The target is the small ribosomal subunit protein bS20 from a Planctomycetota bacterium. The site is a largely helical surface, together with a short connecting loop and a stretch near the C-terminus. The binder is an antibody Fv.

Target sequence: MPHTESAKKRLRQNEKRRLRNKARTTELKSVRKQVQRALHDGQPDQAAESARLLTKKVDQAAAKGTVHKNKAARWKSRIAKAVNKAKATAAAPKA

Starting binder: VH: QVQLVQSGAEVKKPGASVKVSCKAFGYTDNRYFMHWVRQAPGQGLEWVGWINMLSGGTNYAQKFQGRVTMTRDTSISTAYMELSRLRSDDTAVYYCARIHHEIPWFAIWGQGTMVTVSS VL: DIQMTQSPSSVSASVGDRVTIACRASESIGNYLNWYQQRPGKAPQLLIYAASTLKSGVPSRFSGSGSGTDFTLTINSLQPEDFATYYCQQYLRYPVTFGGGTKLEIK

This is the structural model for those sequences.
């Protein structure tokens, strides 16, 4: 009969990993909301700072396996485009 | 209704430090930047810097770099600004300010904290 | 740094007058400009953001215009409660900078 202490240990380790990944995902969502808020508020420098933070956190999450690298790249690209568009709009003279 | 309440007036001697607090009441998420702005008596407004309440990251105006430290305690929705090596021209009202969480262009200001630096 | 030059530094006017305050940025800031009103002994209050958008609850006699480097705050039909100092402020880049202020005195 398989020894039950190995199975119990494996279950505890799996639960720890699940909670860690959920916490990382929650943190990513919070930083994304900050970027979205700064863009909505027309604050391109705050949006850029929050986007830099999001990029760092997404890269960290991808390195730890919480987020697939392809999803991380897509996310960073979309955020960078939105911030760059907001900065370009702010810098251009308007009629 | 979001409110910013600051710590009370301070009188300091040159060379001392002061730490001003700014506590947020009402809707209290931490997904915003808290700004600090000062106003010397009879003078205009001067930006000191901001703290990202989510990350704790900061950005200071160059004239205050090396003398100002901004921190926050998210558990009590409070931001802090500490200014060291005070001199008489640091005498001012110090304000904290932020954008309203639901109205993107409504700025919310604290009541101000008078800091007087005198011999 | 982006310098904000505000003129005039003070103005004296009567109730019912139209008052215009100018603000110039040292480089293009698009429409990333706020106007604040500060009554004596009080914190500044946001009037206008994005150069021309009135904050909710601000009377329609206030208006903002301009983009790029030249901006104007206009108060039509001045009221006694408009006695205050007015500041423009750019928020395109840090450090955030303010104009020197325009003190409006009611005759």
């Amino acid at each position: 009969m398989p020894h039950t202490e190995s199975a119990k240990k494996r279950l505890r380790q799996n639960e720890k990993r699940r909670l860690r990944n959920k916490a990382r995902t929650t943190e990513l969502k919070s930083v994304r909301k900050q970027v979205q808020r700064a863009l909505h508020d027309g604050q391109p420098d705050q949006a850029a700072e929050s986007a830099r933070l999001l990029t760092k956190k997404v890269d960290q999450a991808a390195a730890k396996g919480t987020v697939h690298k392809n999803k991380a790249a897509r996310w960073k690209s979309r955020i960078a485009k939105a911030v760059n568009k907001a900065k370009a709009t702010a810098a251009a003279p308007k009629a | 209704q979001v409110q910013l309440v600051q710590s009370g007036a301070e009188v300091k001697k040159p060379g001392a430090s002061v730490k001003v607090s700014c506590k947020a009441f009402g809707y209290t998420d931490n997904r915003y930047f808290m700004h600090w702005v000062r106003q010397a008596p009879g003078q205009g407004l001067e930006w000191v810097g901001w703290i990202n309440m989510l990350s704790g990251g900061t950005n200071y105006a160059q004239k205050f770099q090396g003398r100002v430290t901004m921190t926050r305690d998210t558990s009590i929705s409070t931001a802090y600004m500490e200014l060291s090596r005070l001199r008489s021209d640091d005498t001012a009202v110090y304000y904290c300010a932020r954008i309203h969480h639901e109205i993107p262009w409504f700025a919310i200001w604290g009541q101000g904290t008078m800091v007087t630096v005198s011999s | 740094d982006i310098q904000m030059t505000q003129s005039p530094s003070s103005v004296s006017a009567s109730v019912g007058d139209r008052v215009t305050i100018a603000c110039r940025a040292s480089e293009s800031i698009g429409n990333y400009l706020n106007w604040y009103q500060q009554r004596p002994g009080k914190a500044p209050q946001l009037l206008i953001y994005a150069a021309s958008t009135l904050k909710s609850g601000v009377p329609s006699r206030f208006s903002g215009s301009g983009s790029g480097t030249d901006f104007t705050l206009t108060i039509n039909s001045l009221q006694p409660e408009d006695f205050a100092t007015y500041y423009c402020q750019q928020y395109l880049r840090y450090p955030v900078t303010f104009g020197g202020g325009t003190k409006l005195e009611i005759k």

All structures and binding outcomes here are computational estimates, with no measurement behind them. Residues are numbered sequentially along each chain, rather than by an antibody convention. Each step is compared with the parent sequence, the best design so far, and its swaps are carried forward only if it ranks better.

We begin with two heavy-chain swaps, R to N at position 31 and P to Q at position 104, and the pair ranks worse. In the parent sequence, R31 in CDR-H1 rests against target K33, and P104 in CDR-H3 against target H40 and D41. The variant cannot be placed reliably on the target, so its contacts are unknown, and neither swap can be blamed alone.

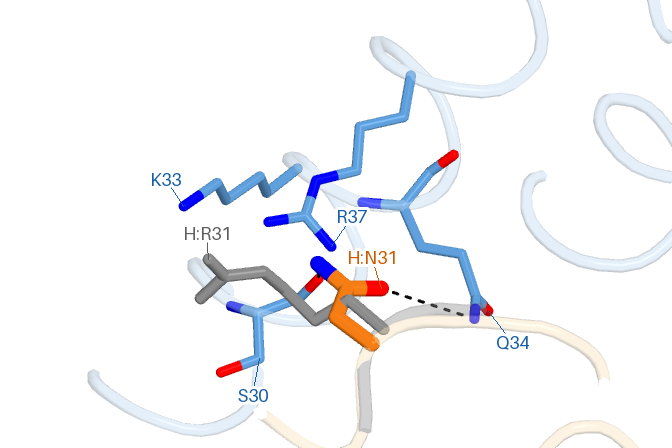
R to N at heavy-chain position 31, with the old side chain in gray, the new one in orange, and target S30, K33, Q34 and R37 in blue. Dashes in these pictures mark polar contacts in a single prediction; the text counts only contacts that most of the models share.

S to W at heavy-chain position 55 is predicted to destabilize the complex. This small CDR-H2 serine sits against target L53, and with tryptophan no dependable binding arrangement emerges. A nearby leucine might seem to invite a hydrophobic partner, but the indole ring probably needs more room than it has here.

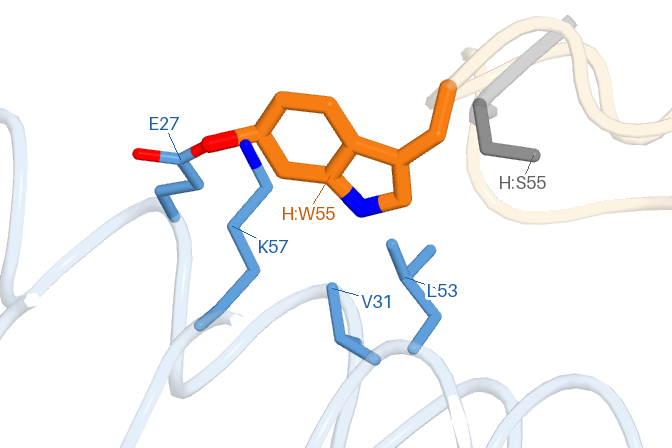
S to W at heavy-chain position 55, with target E27, V31, L53 and K57.

With E to G at heavy-chain position 102, predicted affinity rises. The CDR-H3 glutamate only grazes target R37, whereas the glycine hydrogen-bonds through its backbone to target D41. Removing a negative charge and freeing the backbone may both help the loop approach that aspartate. G102 joins the parent sequence.

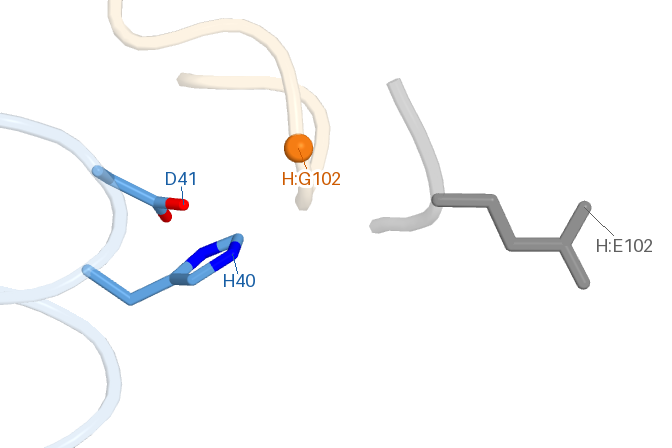
E to G at heavy-chain position 102, with the old binder laid onto the new pose beside target H40 and D41.

The next step, W to G at heavy-chain position 105, ranks better. In the current parent sequence the tryptophan only brushes target Q43, and the glycine has no lasting target contact. The gains appear elsewhere in CDR-H3: heavy-chain I99 settles against target D41, while heavy-chain H101 meets target H40 and hydrogen-bonds to D41. The bulky ring was plausibly keeping its neighbors from seating. G105 is kept.

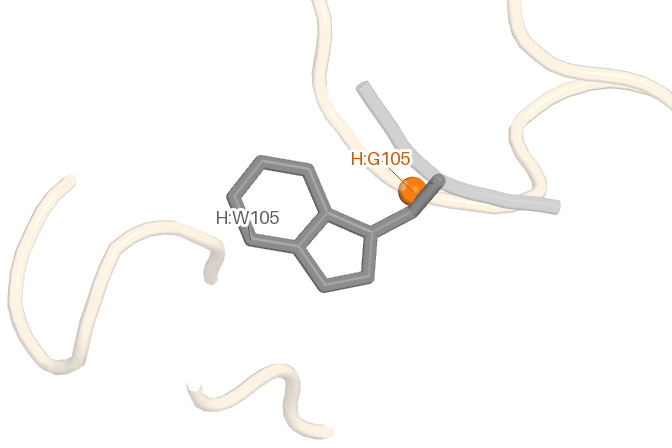
W to G at heavy-chain position 105, with no target residue close enough to be drawn.

On changing L to F at heavy-chain position 54, predicted affinity falls sharply. This CDR-H2 leucine lies against S30, V31 and Q34 of a target helix, and the phenylalanine variant has no credible docked model. Both side chains are hydrophobic, so the likely problem is the size and flat shape of the ring.

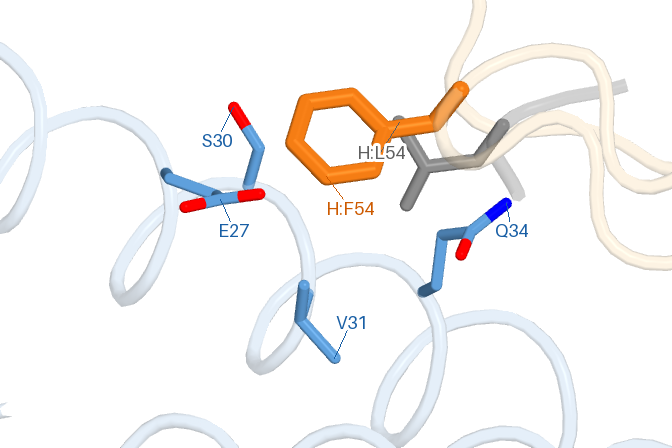
L to F at heavy-chain position 54, with target E27, S30, V31 and Q34.

Combining L to I at heavy-chain position 54 with I to T at heavy-chain position 103 is predicted to be damaging. I54 retains target V31 and Q34 but trades S30 for L53, while residue 103 skims target D41 in either form. Heavy-chain W50 gains contact with target Q46, and heavy-chain S55 with target E49 and L53, but light-chain Y32 loses target A90. Isoleucine's different branching may shift the binder's seating, although the two swaps cannot be separated.

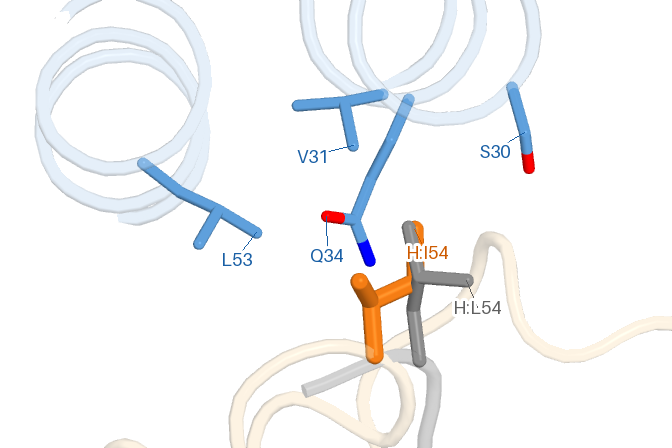
L to I at heavy-chain position 54, with target S30, V31, Q34 and L53.

Y to F at light-chain position 91 is predicted to be tolerated, with little change in rank. The CDR-L3 tyrosine lies at the fringe of target G42 and Q43, and phenylalanine rests more fully on Q43. The hydroxyl appears dispensable, but removing it brings no clear benefit, so Y91 stays.

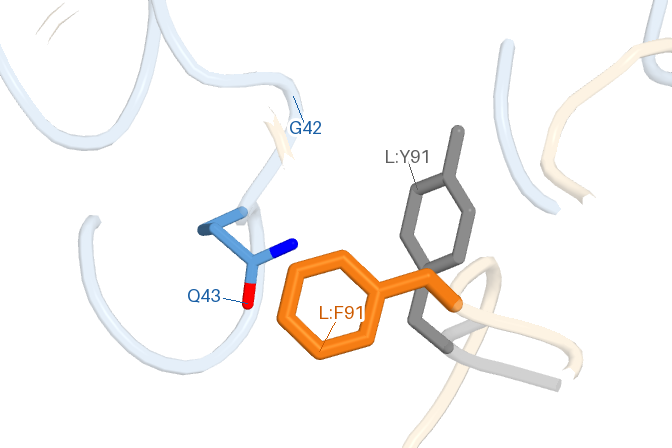
Y to F at light-chain position 91, with target G42 and Q43.

Two light-chain swaps, Y to N at position 32 and Y to S at position 94, are together predicted to stabilize the complex. In CDR-L1, Y32 leans on target A90, whereas N32 hydrogen-bonds to its backbone, a natural role for a small amide. In CDR-L3, Y94 hydrogen-bonds to target Q43 and Q46, makes a backbone hydrogen bond with D45, and lies against D45 and Q46, while S94 keeps only a faint contact with D45. Light-chain framework residue S67 also gains packing against target K94. Given the losses at position 94, the contacts do not fully explain the improvement, and neither swap earns the credit alone. Both enter the parent sequence.

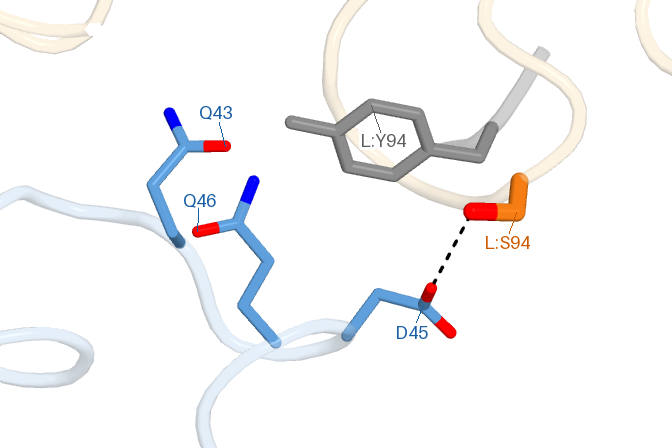
Y to S at light-chain position 94, with target Q43, D45 and Q46.

L to A at heavy-chain position 54 ranks far worse. Leucine covers target V31 and Q34, and with alanine the binder no longer finds a reliable placement. A methyl group is probably too short to reach the helix. Read alongside the phenylalanine result, this suggests a patch that needs filling but has limited room.

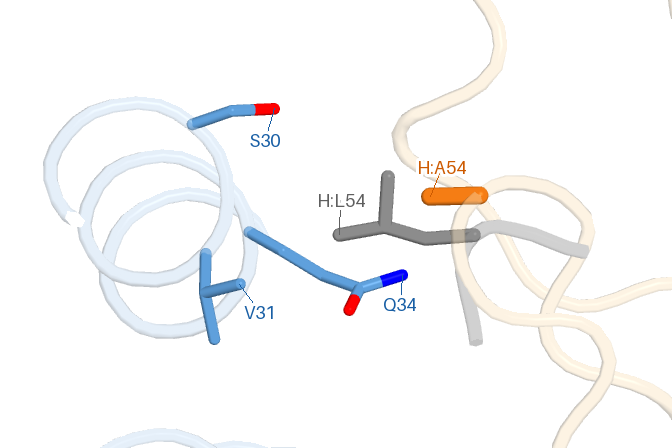
L to A at heavy-chain position 54, with target S30, V31 and Q34.

After H to N at heavy-chain position 35, predicted affinity is about unchanged. Histidine hydrogen-bonds to target Q46, which the shorter asparagine scarcely reaches. That bond seems to contribute little, perhaps because water can satisfy the same polar groups. The parent sequence retains H35.

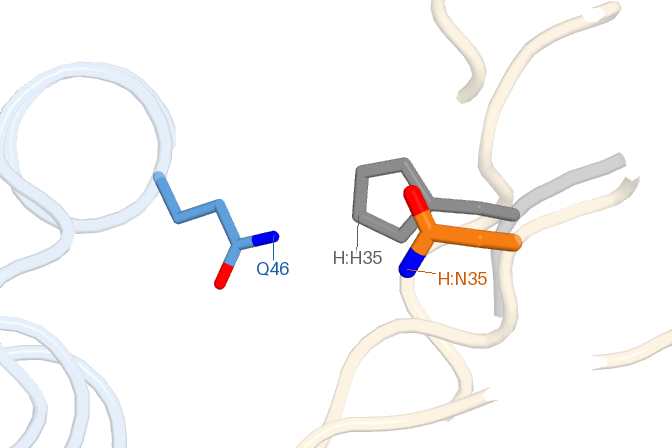
H to N at heavy-chain position 35, with target Q46.

A step pairing D to E at heavy-chain position 29 with Y to W at light-chain position 91 ranks worse. Either acid forms a salt bridge with target R37. W91 goes beyond the tyrosine's glancing contacts, lying against target Q43 and hydrogen-bonding to the backbone of target D41. Other parts of the binder gain contacts with target D41, Q46 and A91, but heavy-chain I99 loses target Q43 and heavy-chain H101 loses target H40. The disturbance to CDR-H3 may outweigh the gains, though either swap could be responsible.

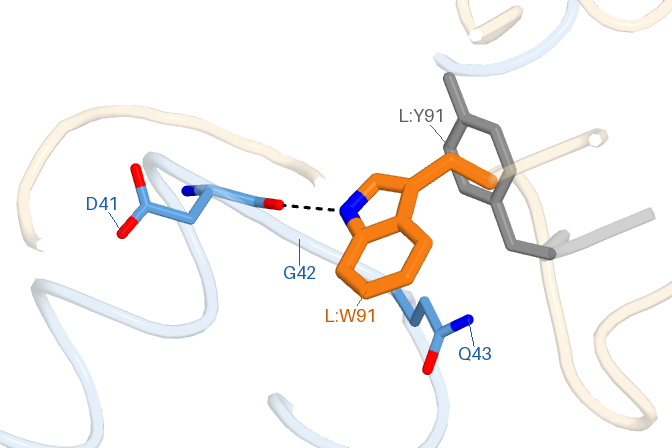
Y to W at light-chain position 91, with target D41, G42 and Q43.

With F to Q at heavy-chain position 33 and G to R at heavy-chain position 102, predicted affinity falls steeply. F33 in CDR-H1 spans target Q34, Q46 and E49, and G102 makes its backbone hydrogen bond with target D41. The variant yields no trustworthy complex. Losing the ring, crowding CDR-H3 with arginine, or both could account for this.

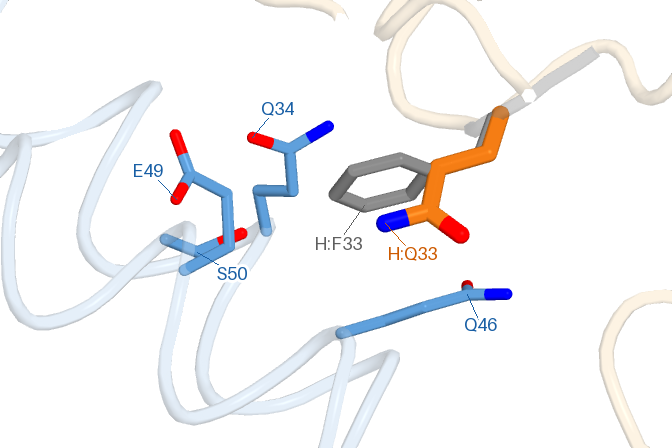
F to Q at heavy-chain position 33, with the variant laid onto the earlier design's pose beside target Q34, Q46, E49 and S50.

F to T at heavy-chain position 33, made alone, is predicted to be severely damaging. No convincing bound arrangement remains, and here the loss can be assigned to one position. Target Q34, Q46 and E49 have polar tips, but their methylene groups offer a surface for a broad ring. A short, branched threonine probably cannot span them.

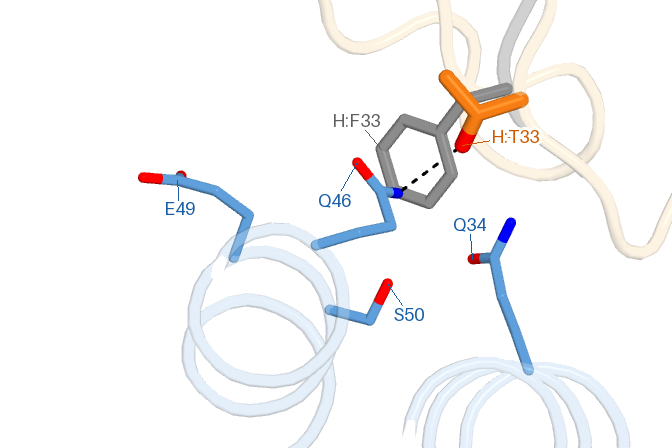
F to T at heavy-chain position 33, with target Q34, Q46, E49 and S50.

S to E at light-chain position 28 ranks about the same. Both versions of this CDR-L1 residue make only passing contact with target A91 and P93. Neither of those offers a charged partner, and the carboxylate presumably faces solvent. S28 is retained.

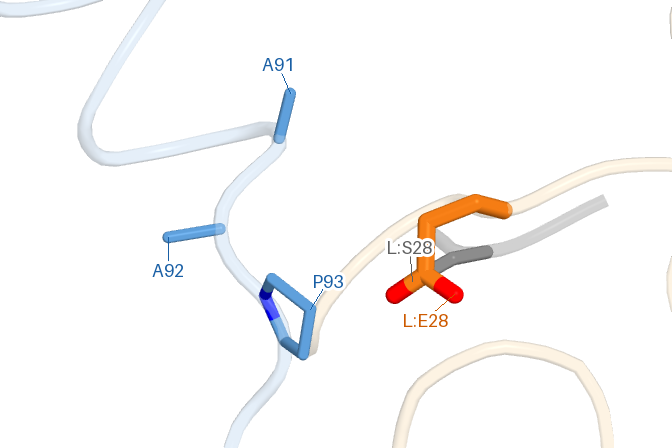
S to E at light-chain position 28, with target A91, A92 and P93.

Changing V to R at light-chain position 96 is predicted to be advantageous. Valine has no persistent contact with the target, whereas arginine reaches from CDR-L3 to form a hydrogen bond with target Q43 and a salt bridge with target D45. Its length and positive charge appear well matched to this polar, acidic patch. R96 becomes part of the parent sequence.

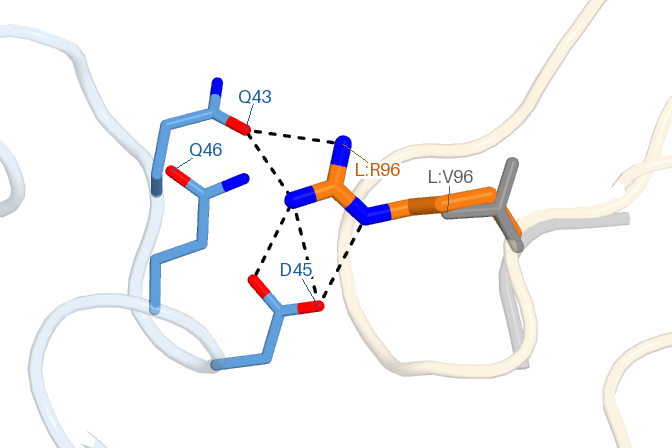
V to R at light-chain position 96, with target Q43, D45 and Q46.

Y to K at heavy-chain position 32 is predicted to destabilize the complex greatly. The CDR-H1 tyrosine only just meets target Q34 and R37, but lysine presses against R37 and brings a positive charge close to it. Repulsion is a likely cause, even though a similar close approach between heavy-chain R98 and target R37 disappears. The lost ring may also have supported the binder's own loops.

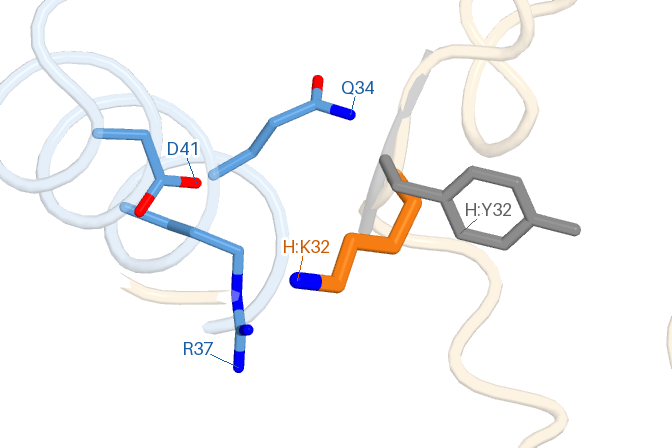
Y to K at heavy-chain position 32, with target Q34, R37 and D41.

P to N at heavy-chain position 104, together with R to A at light-chain position 96, ranks worse. N104 hydrogen-bonds to target Q43, with which the proline made a backbone hydrogen bond. A96 loses both the arginine's bond to target Q43 and its salt bridge with target D45. That loss is a plausible explanation, given the earlier gain from arginine alone, but removing the proline may contribute.

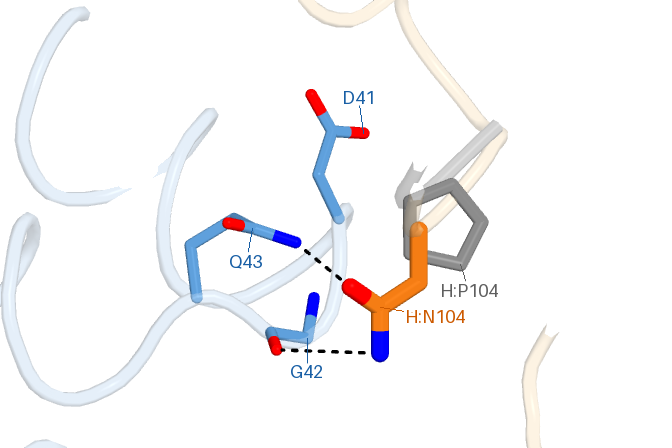
P to N at heavy-chain position 104, with target D41, G42 and Q43.

The best design of the series carries heavy-chain G102 and G105 with light-chain N32, S94 and R96. It ranks far better than the starting binder, and its predicted interface is moderately confident.

Final binder: VH: QVQLVQSGAEVKKPGASVKVSCKAFGYTDNRYFMHWVRQAPGQGLEWVGWINMLSGGTNYAQKFQGRVTMTRDTSISTAYMELSRLRSDDTAVYYCARIHHGIPGFAIWGQGTMVTVSS VL: DIQMTQSPSSVSASVGDRVTIACRASESIGNNLNWYQQRPGKAPQLLIYAASTLKSGVPSRFSGSGSGTDFTLTINSLQPEDFATYYCQQYLRSPRTFGGGTKLEIK

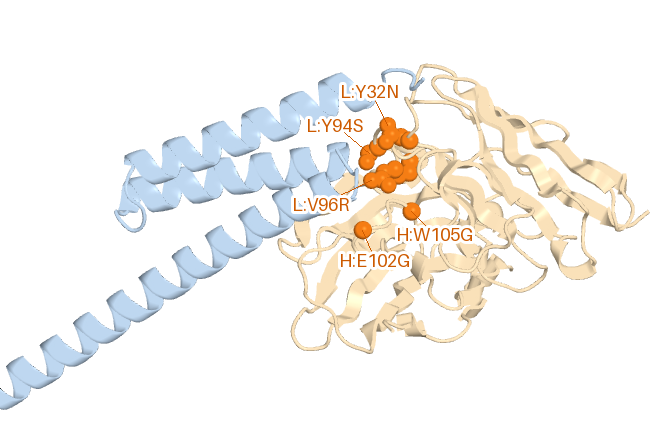
The whole final complex, with the target in pale blue, the binder in pale orange, and side chains that differ from the start as orange spheres.

Against this target's helices, the predictions favor closely fitted hydrophobic side chains: an aromatic ring at heavy-chain position 33 across target Q34, Q46 and E49, and a leucine at heavy-chain position 54 against target V31 and Q34. In CDR-H3 they favor glycine at positions 102 and 105, which appears to let heavy-chain I99, H101 and the loop backbone engage target H40, D41 and Q43.

On the light-chain side, they favor a long, positive side chain at position 96, directed at target Q43 and D45. Small polar residues at positions 32 and 94 are supported as a pair, and in the final model they hydrogen-bond to the backbone of target A90 and to target D45, respectively. There is some latitude at light-chain positions 28 and 91 and heavy-chain position 35, which accept E, F and N, respectively.

The predictions argue against replacing the ring at heavy-chain position 33 with a smaller polar group, shrinking or enlarging heavy-chain L54, and placing tryptophan at heavy-chain position 55 or 105. They also favor matching charge to the local surface: a positive residue suits target D45, while target R37, which pairs with heavy-chain D29, is a poor neighbor for a lysine at heavy-chain position 32.